The surface this nanobody covers is mostly helical, bordered by strands and loops, and mixes charged side chains with hydrophobic ones. It belongs to an N-acetyltransferase family protein from Bacteroidota.

Target sequence: MKIRAATEKDLEAINNIYNQVIPYEMSTADMVPFTMEERLQWYKAYDRSSYPVFVADTGDEMAGYFSFSPYRPRRMAMRYTAEISYFIDENYRGRGTGSALMEHAINKAPEYKFKTLIAILLAHNEASIRLLEKFGFREWGRMPGVADFNGKERDHLYYGIRLRMG

Starting nanobody: QVQLQESGGGLVQAGGSLRLSCKASGIILSYLINTWYRQAPGKERELVALILTSGLTVTVDSVKGRFTISRDNVQNTVYLEMNNLKPEDTAVYYCNALNVRTDPDYWGQGTQVTVSS

Predicted starting complex, target first:
Amino acid sequence: MKIRAATEKDLEAINNIYNQVIPYEMSTADMVPFTMEERLQWYKAYDRSSYPVFVADTGDEMAGYFSFSPYRPRRMAMRYTAEISYFIDENYRGRGTGSALMEHAINKAPEYKFKTLIAILLAHNEASIRLLEKFGFREWGRMPGVADFNGKERDHLYYGIRLRMG
Amino acid sequence: QVQLQESGGGLVQAGGSLRLSCKASGIILSYLINTWYRQAPGKERELVALILTSGLTVTVDSVKGRFTISRDNVQNTVYLEMNNLKPEDTAVYYCNALNVRTDPDYWGQGTQVTVSS
Repeated sequence: MKIRAATEKDLEAINNIYNQVIPYEMSTADMVPFTMEERLQWYKAYDRSSYPVFVADTGDEMAGYFSFSPYRPRRMAMRYTAEISYFIDENYRGRGTGSALMEHAINKAPEYKFKTLIAILLAHNEASIRLLEKFGFREWGRMPGVADFNGKERDHLYYGIRLRMG
Repeated sequence: QVQLQESGGGLVQAGGSLRLSCKASGIILSYLINTWYRQAPGKERELVALILTSGLTVTVDSVKGRFTISRDNVQNTVYLEMNNLKPEDTAVYYCNALNVRTDPDYWGQGTQVTVSS
């Protein structure tokens, strides 16, 4: 398994992985699958030389992906803070893929000048919380009831980490 | 056979300093994520600091500015320098080495740090 930067040729596999998690109401607040047109727009929303997407490539299929995005686009004071997102193919969960993507992305973050990483996630996503805490992320905030899954209100958590070169 | 051997723990008065060491044999620490954890009596084990293969470090807020993780790749040893120690730092400190692509991570036996008031 090789971790590498994504290209546009990877977007179908990225979209398939993302759309797998929507029915579970656990890993995303999106409720409707993304089309390939929407996925391309997502990919082009930010300069990927500055906000990379990394993929876990097994040679035969994609096991997962990890993306950086601006925490607050066009807010100059916040330019060194990135939001992170990551998703693992259902057939590769529990096999260290999430840890490998996270390790690679955090190792690369200084090259993109990121000093602070923020993950925003649903509070009941215990697997994602455990992964974040393994890498030193801590809960910095909780937004009560901001997601509504047809009457089921869910909290958002803000998990954060400050990076330093030793 | 893989071994992680912690040393440097002990009894120290508040405001004092200790340096913990974790020497590895049978593995190369610079290829792995190296983490110090601690566990106080009756508490869950918690991450204190980690160092990645790149040398990038992460330190939790409760010890930021007081604790520093480092690695000597020639000696195959990870350190935790602990300054301005407080009674709440009292715990068993564990060295951990993790390869994210292989079987379970490796743990040391732990070393006791006791900070008296």

All structures and binding effects here are computed predictions, not laboratory measurements. Residues are numbered sequentially along each chain, without an antibody scheme. Each design is compared with the parent sequence, the best so far, beginning with a nanobody that has no reliable placement on the target.

Should we expect Arg101 to Lys, in the binder's CDR3 loop, to boost binding? The arginine has no known contacts yet.

Prediction: No, expect no change. Trading one positive side chain for another leaves the placement uncertain, and the parent sequence stays.

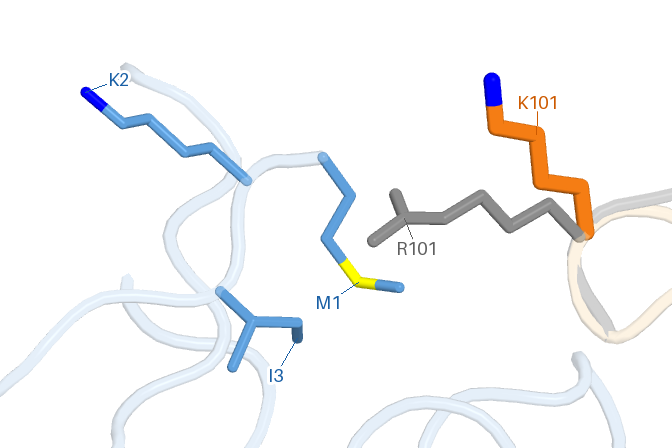
Arg101 to Lys, with the old side chain in gray, the new in orange, and target Met1, Lys2 and Ile3 in blue. Each close-up shows one of several predicted models, with close polar atoms joined by dashes; the text goes by what most predictions agree on, which may be fewer bonds.

Would Ile33 to His, in CDR1, tighten or loosen the grip? The isoleucine's partners are likewise unknown.

Prediction: Loosen it. The binder still has no settled position, so contacts cannot explain the decline.

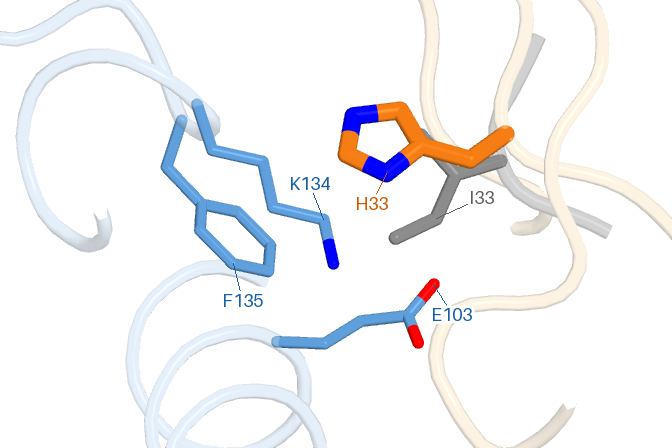
Ile33 to His, with target Glu103, Lys134 and Phe135.

Does Ile33 to Val, at that same CDR1 position, reduce affinity?

Prediction: No, affinity seems to increase, and this becomes the parent sequence. The binder now takes a definite position, with Val33 against target Glu103. Valine is one carbon smaller than isoleucine, and may fit a space too tight for either isoleucine or histidine.

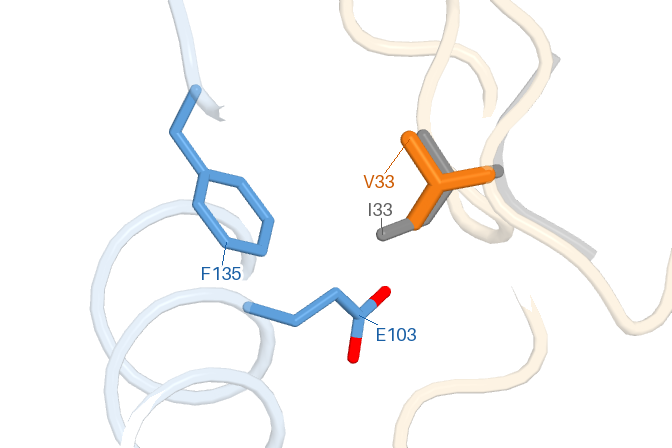
Ile33 to Val, with target Glu103 and Phe135.

How does a design with Leu56 to Phe and Asp105 to Glu compare with the parent sequence? Leu56, in CDR2, rests on target Pro110 and Met165, while Asp105, in CDR3, has no consistent partner.

Prediction: It probably matches the parent and is not kept. Phe56 meets target Ile106 and Pro110, and Glu105 grazes target Lys134. Binder residues 52 to 54 shift their contacts from target Asn107 toward Glu103, and binder Leu98 leaves target Lys134. Gains and losses may cancel.

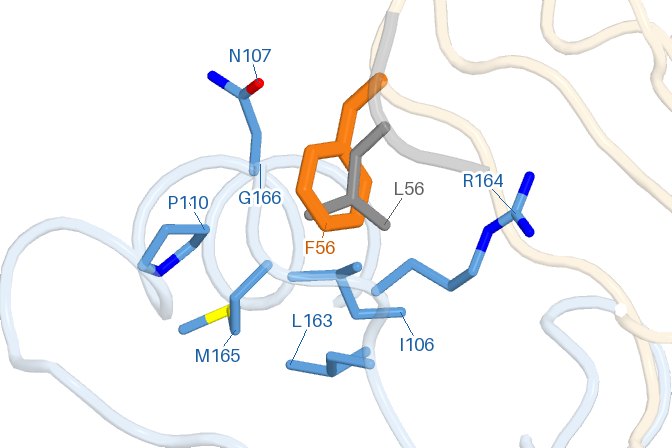
Leu56 to Phe, with target Ile106, Pro110 and Met165.

What does Arg101 to Asn do to binding? In the parent sequence, this CDR3 arginine hydrogen bonds to the backbone of target Met1.

Prediction: It leaves binding about unchanged. Asn101 only brushes target Met1 and Ala100, suggesting that the lost bond contributes little. Arginine stays.

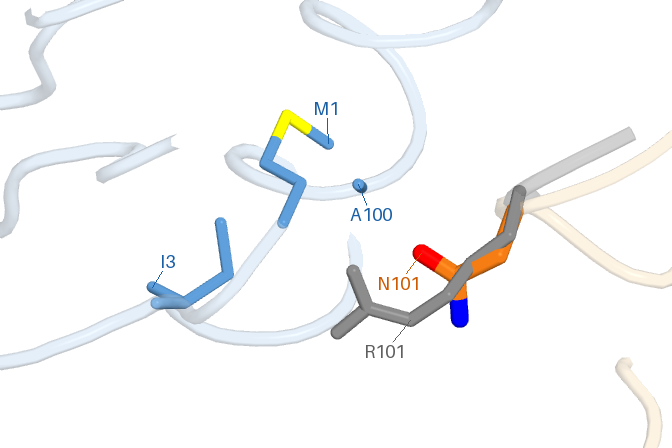
Arg101 to Asn, with target Met1, Ile3 and Ala100.

Should we expect a boost from Leu56 to Phe alone, replacing the CDR2 leucine that lies against target Pro110 and Met165?

Prediction: No, expect no real change. The ring reaches target Ile106, Pro110 and Leu163, while CDR2 again trades contacts with target Asn107 for others with Glu103. The exchange looks roughly even, and the mutation is not carried forward.

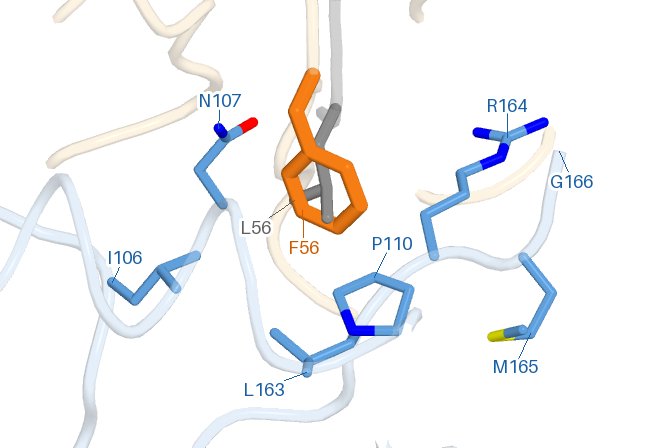
Leu56 to Phe, with target Ile106, Pro110 and Leu163.

Would Leu56 to Pro, at the same contact with target Pro110 and Met165, tighten or loosen the grip?

Prediction: Loosen it greatly. The binder can no longer be placed reliably. Proline restricts the backbone and has less reach, so it may both distort CDR2 and give up hydrophobic contact.

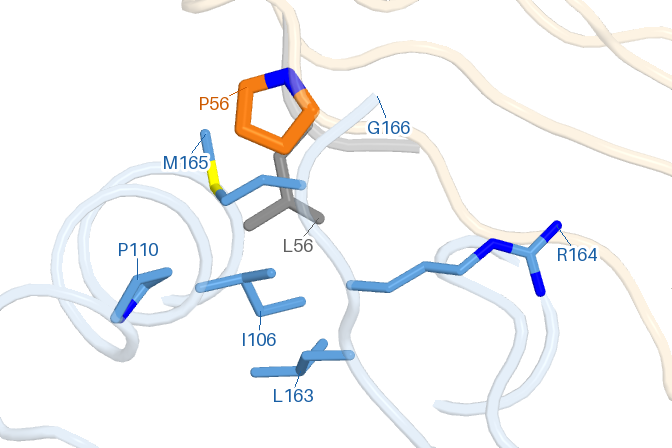
Leu56 to Pro, overlaid on the parent's pose, with target Ile106, Pro110 and Met165.

Do Leu56 to Ile and Val100 to Thr together reduce affinity? Leu56 touches target Pro110 and Met165, and Val100, in CDR3, sits against target Ser99, Ala100 and Glu103.

Prediction: No, affinity seems steady, and the parent sequence stays. Ile56 keeps leucine's partners and adds target Ile106, Asn107 and Leu163. Thr100, shaped much like valine, preserves the packing and hydrogen bonds to target Glu103. Binder Thr53 loses its own bond to that glutamate, perhaps offsetting the gain.

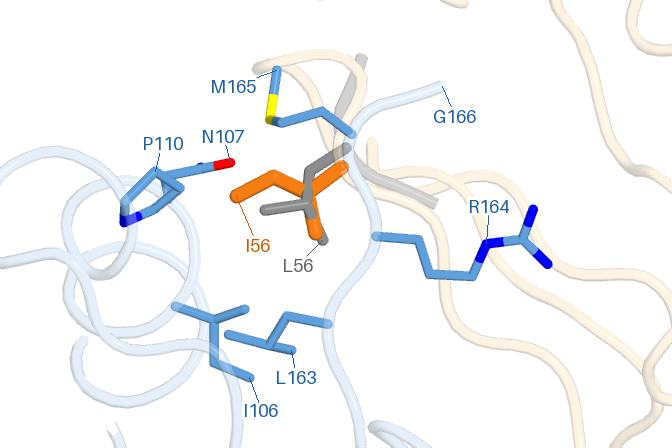
Leu56 to Ile, with target Ile106, Asn107, Pro110, Leu163 and Met165.

How does Val100 to His compare with the parent sequence, whose valine nestles against target Ser99, Ala100 and Glu103?

Prediction: It probably underperforms by a wide margin, and no dependable binding position remains. Since valine and threonine both fit, the likely problem is a ring too bulky to sit this close to the target helix.

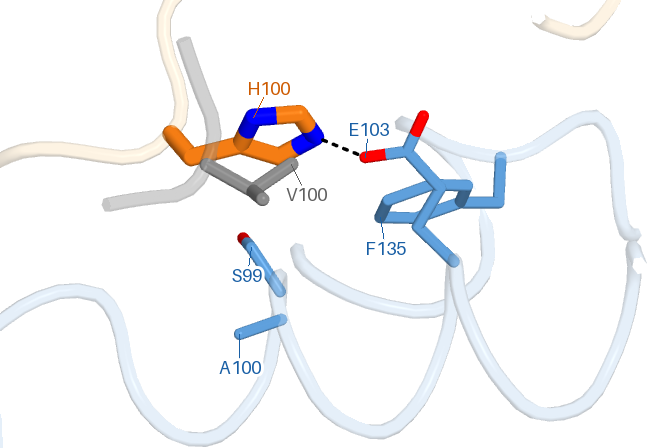
Val100 to His, with target Ser99, Ala100, Glu103 and Phe135.

What does Leu98 to Gly do to binding? This CDR3 leucine leans on target Lys134.

Prediction: It impairs binding severely, leaving the placement unresolved. Lysine's long carbon chain offers a hydrophobic surface that glycine has no side chain to cover. Glycine may also make the loop too flexible.

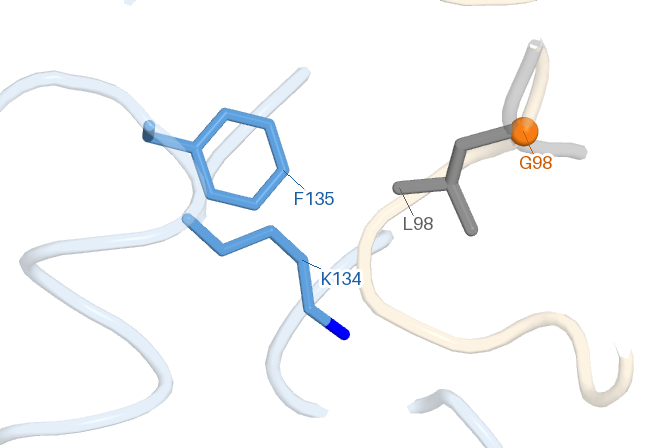
Leu98 to Gly, overlaid on the parent's pose, with target Lys134 and Phe135.

Should we expect Thr53 to Phe to boost binding? This CDR2 threonine hydrogen bonds to target Glu103 and Asn107.

Prediction: No, expect a decline. The binder loses its defined position, plausibly because a large ring with no hydroxyl suits these polar partners poorly.

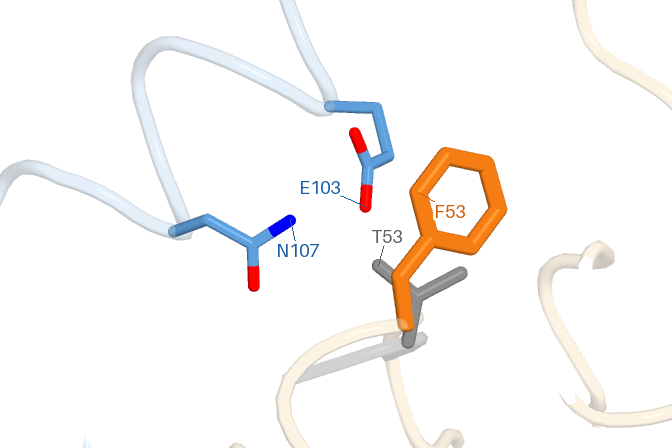
Thr53 to Phe, with target Glu103 and Asn107.

Would Arg101 to Leu with Thr102 to Asn tighten or loosen the grip? In CDR3, Arg101 bonds to the backbone of target Met1, and Thr102 makes no lasting contact.

Prediction: Neither, likely. Leu101 skims target Met1, Arg95 and Ala100, and Asn102 finds no regular partner. Both positions appear peripheral, and neither mutation is kept.

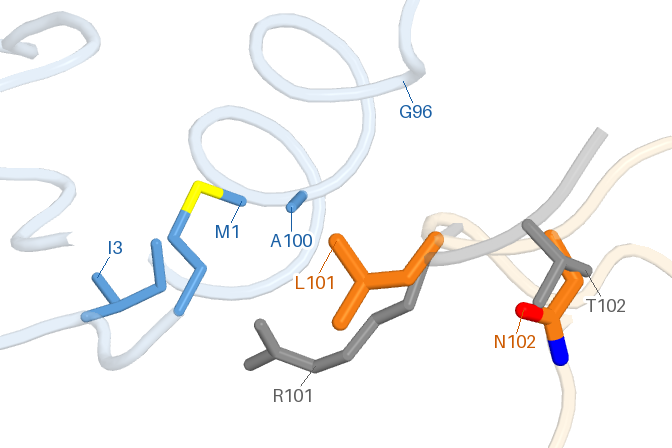
Arg101 to Leu and Thr102 to Asn, with target Met1, Ile3, Gly96 and Ala100.

Do the CDR2 mutations Thr53 to Ala and Val58 to Ala reduce affinity? Thr53 bonds to target Glu103 and Asn107, while Val58 lies against target Ile161.

Prediction: Yes, affinity seems to fall sharply, and no convincing complex forms. The alanines remove a hydroxyl at one site and hydrophobic bulk at the other. Either loss, or both, could be responsible.

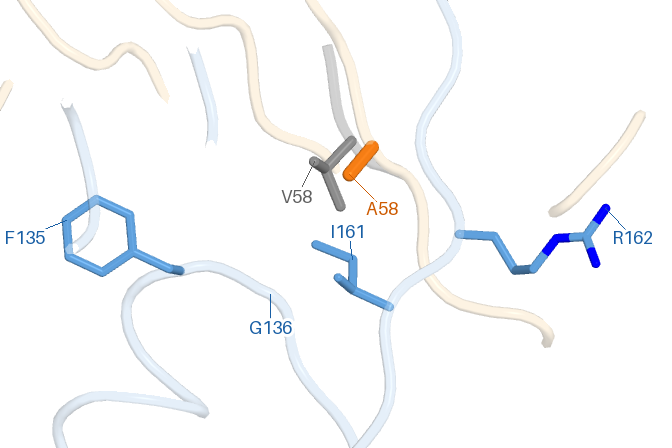
Val58 to Ala, with target Phe135, Gly136, Ile161 and Arg162.

How does Leu98 to Val, at the CDR3 contact with target Lys134, compare with the parent sequence?

Prediction: It probably falls far short, with no trustworthy placement. Valine is hydrophobic but shorter than leucine. Together with the glycine result, this suggests that the position needs reach.

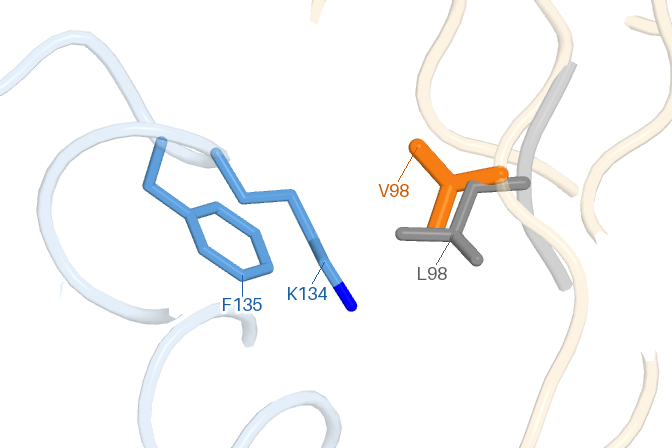
Leu98 to Val, overlaid on the parent's pose, with target Lys134 and Phe135.

What do Pro104 to Glu and Asp105 to Glu do to binding? Neither original CDR3 residue touches the target consistently.

Prediction: They enhance binding greatly, and both join Val33 in the parent sequence. Neither glutamate gains a stable partner. Binder Leu52 and Thr53 now press against target Glu103, and Thr53 adds a backbone hydrogen bond to it, while binder Thr53 and Ser54 lose contacts with target Asn107.

That same shift brought no predicted gain in earlier designs, so contacts do not explain this result. Altered loop shape or added negative charge might, but neither mutation is tested alone.

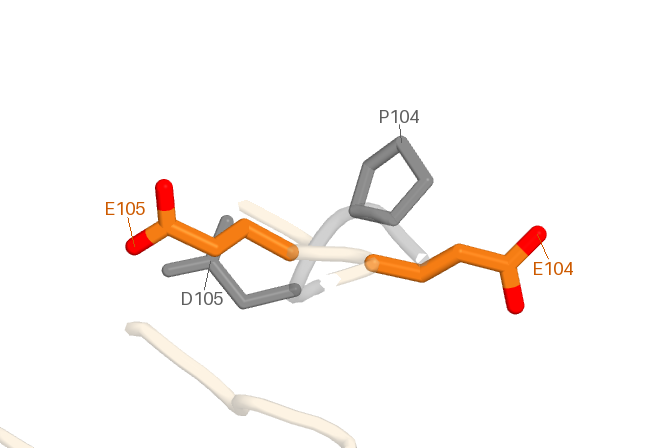
Pro104 to Glu and Asp105 to Glu, with no target residue near enough to draw.

Should we expect Leu50 to Phe with Asp103 to Ser to boost binding? Leu50, in CDR2, touches target Phe135. The binder's Asp103, in CDR3, forms a salt bridge with target Lys134 and hydrogen bonds to target Ser99 and the Gly96 backbone.

Prediction: No, expect a steep decline. Phe50 still meets target Phe135, but Ser103 retains only the backbone bond. Binder Leu52 and Thr53 lose packing against target Phe135 and Glu103, respectively, and binder Lys64 approaches the like-charged target Arg162. The missing salt bridge and crowding by the new ring are both plausible causes.

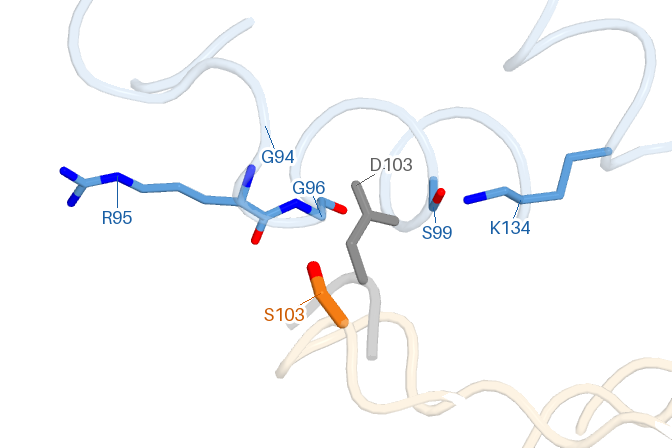
Asp103 to Ser, with target Gly96, Ser99 and Lys134.

Would Leu56 to Phe tighten or loosen the grip of the current parent sequence? Its CDR2 leucine still rests on target Pro110 and Met165.

Prediction: Tighten it, and Phe56 is carried forward. The ring covers target Ile106, Pro110 and Leu163, as it did when the mutation was neutral. This parent has already shifted its CDR2 contacts toward target Glu103, so the ring may now add hydrophobic packing at no further cost.

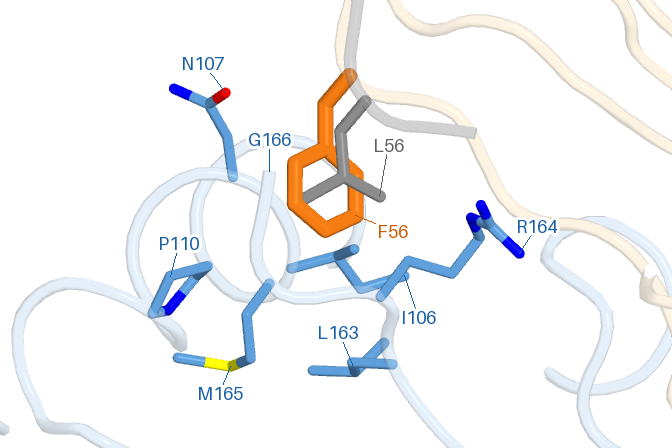
Leu56 to Phe, with target Ile106, Pro110, Leu163 and Met165.

Do Thr53 to Pro and Arg101 to Val reduce affinity? In CDR2, Thr53 holds target Glu103 through packing and both side-chain and backbone hydrogen bonds. In CDR3, Arg101 now only grazes target Met1, Ile3, Arg95, Gly96 and Ala100.

Prediction: Yes, affinity seems to drop substantially. Pro53 scarcely reaches target Glu103, and Val101 just brushes target Arg95. Binder Leu52 leaves target Phe135, and binder Asp103 loses its bond to target Gly96. Proline, lacking both a hydroxyl and a backbone NH, is the likelier cause, though the pairing leaves this unproven.

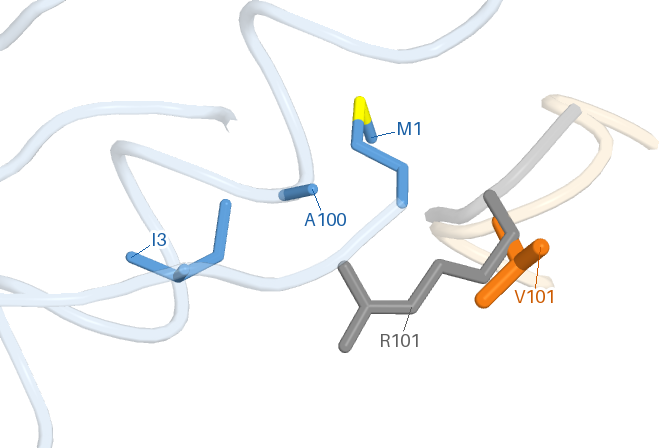
Arg101 to Val, with target Met1, Ile3 and Ala100.

The best design overall carries Ile33 to Val, Leu56 to Phe, Pro104 to Glu and Asp105 to Glu. It has a confidently modelled interface and is predicted to bind far better than the starting nanobody.

Final sequence: QVQLQESGGGLVQAGGSLRLSCKASGIILSYLVNTWYRQAPGKERELVALILTSGFTVTVDSVKGRFTISRDNVQNTVYLEMNNLKPEDTAVYYCNALNVRTDEEYWGQGTQVTVSS

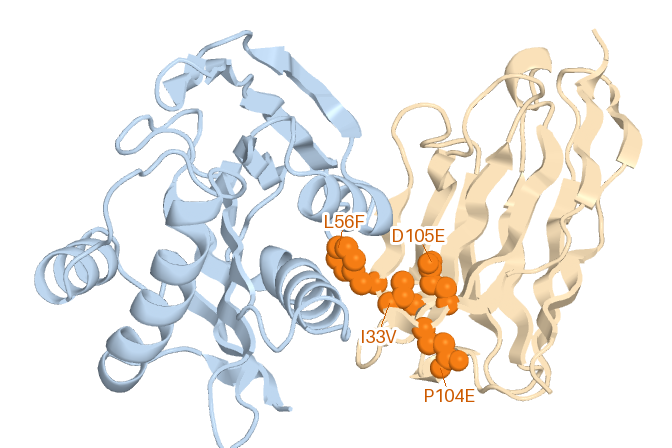
The final complex, with the target in pale blue, the binder in pale orange and the mutated side chains as orange spheres.

The predictions favor a binder that surrounds target Glu103 with compact side chains: valine at 33, hydrogen-bonding threonine at 53, and valine or threonine at 100. Hydrophobic packing extends outward, with binder Leu50, Leu52 and Leu98 on target Phe135, binder Val58 on target Ile161, and binder Phe56 on target Ile106, Pro110 and Leu163. Binder Asp103 and framework Glu46 supply negative charges for target Lys134 and Arg138, respectively. Glutamates at binder positions 104 and 105 are favored as a pair despite making no steady contact, while position 101 tolerates several side chains.

In the binder, the predictions argue against rings at 33, 53 or 100, shorter residues at 98, and proline at 56. They also disfavor alanines at 53 and 58 together, and Phe50 combined with Ser103.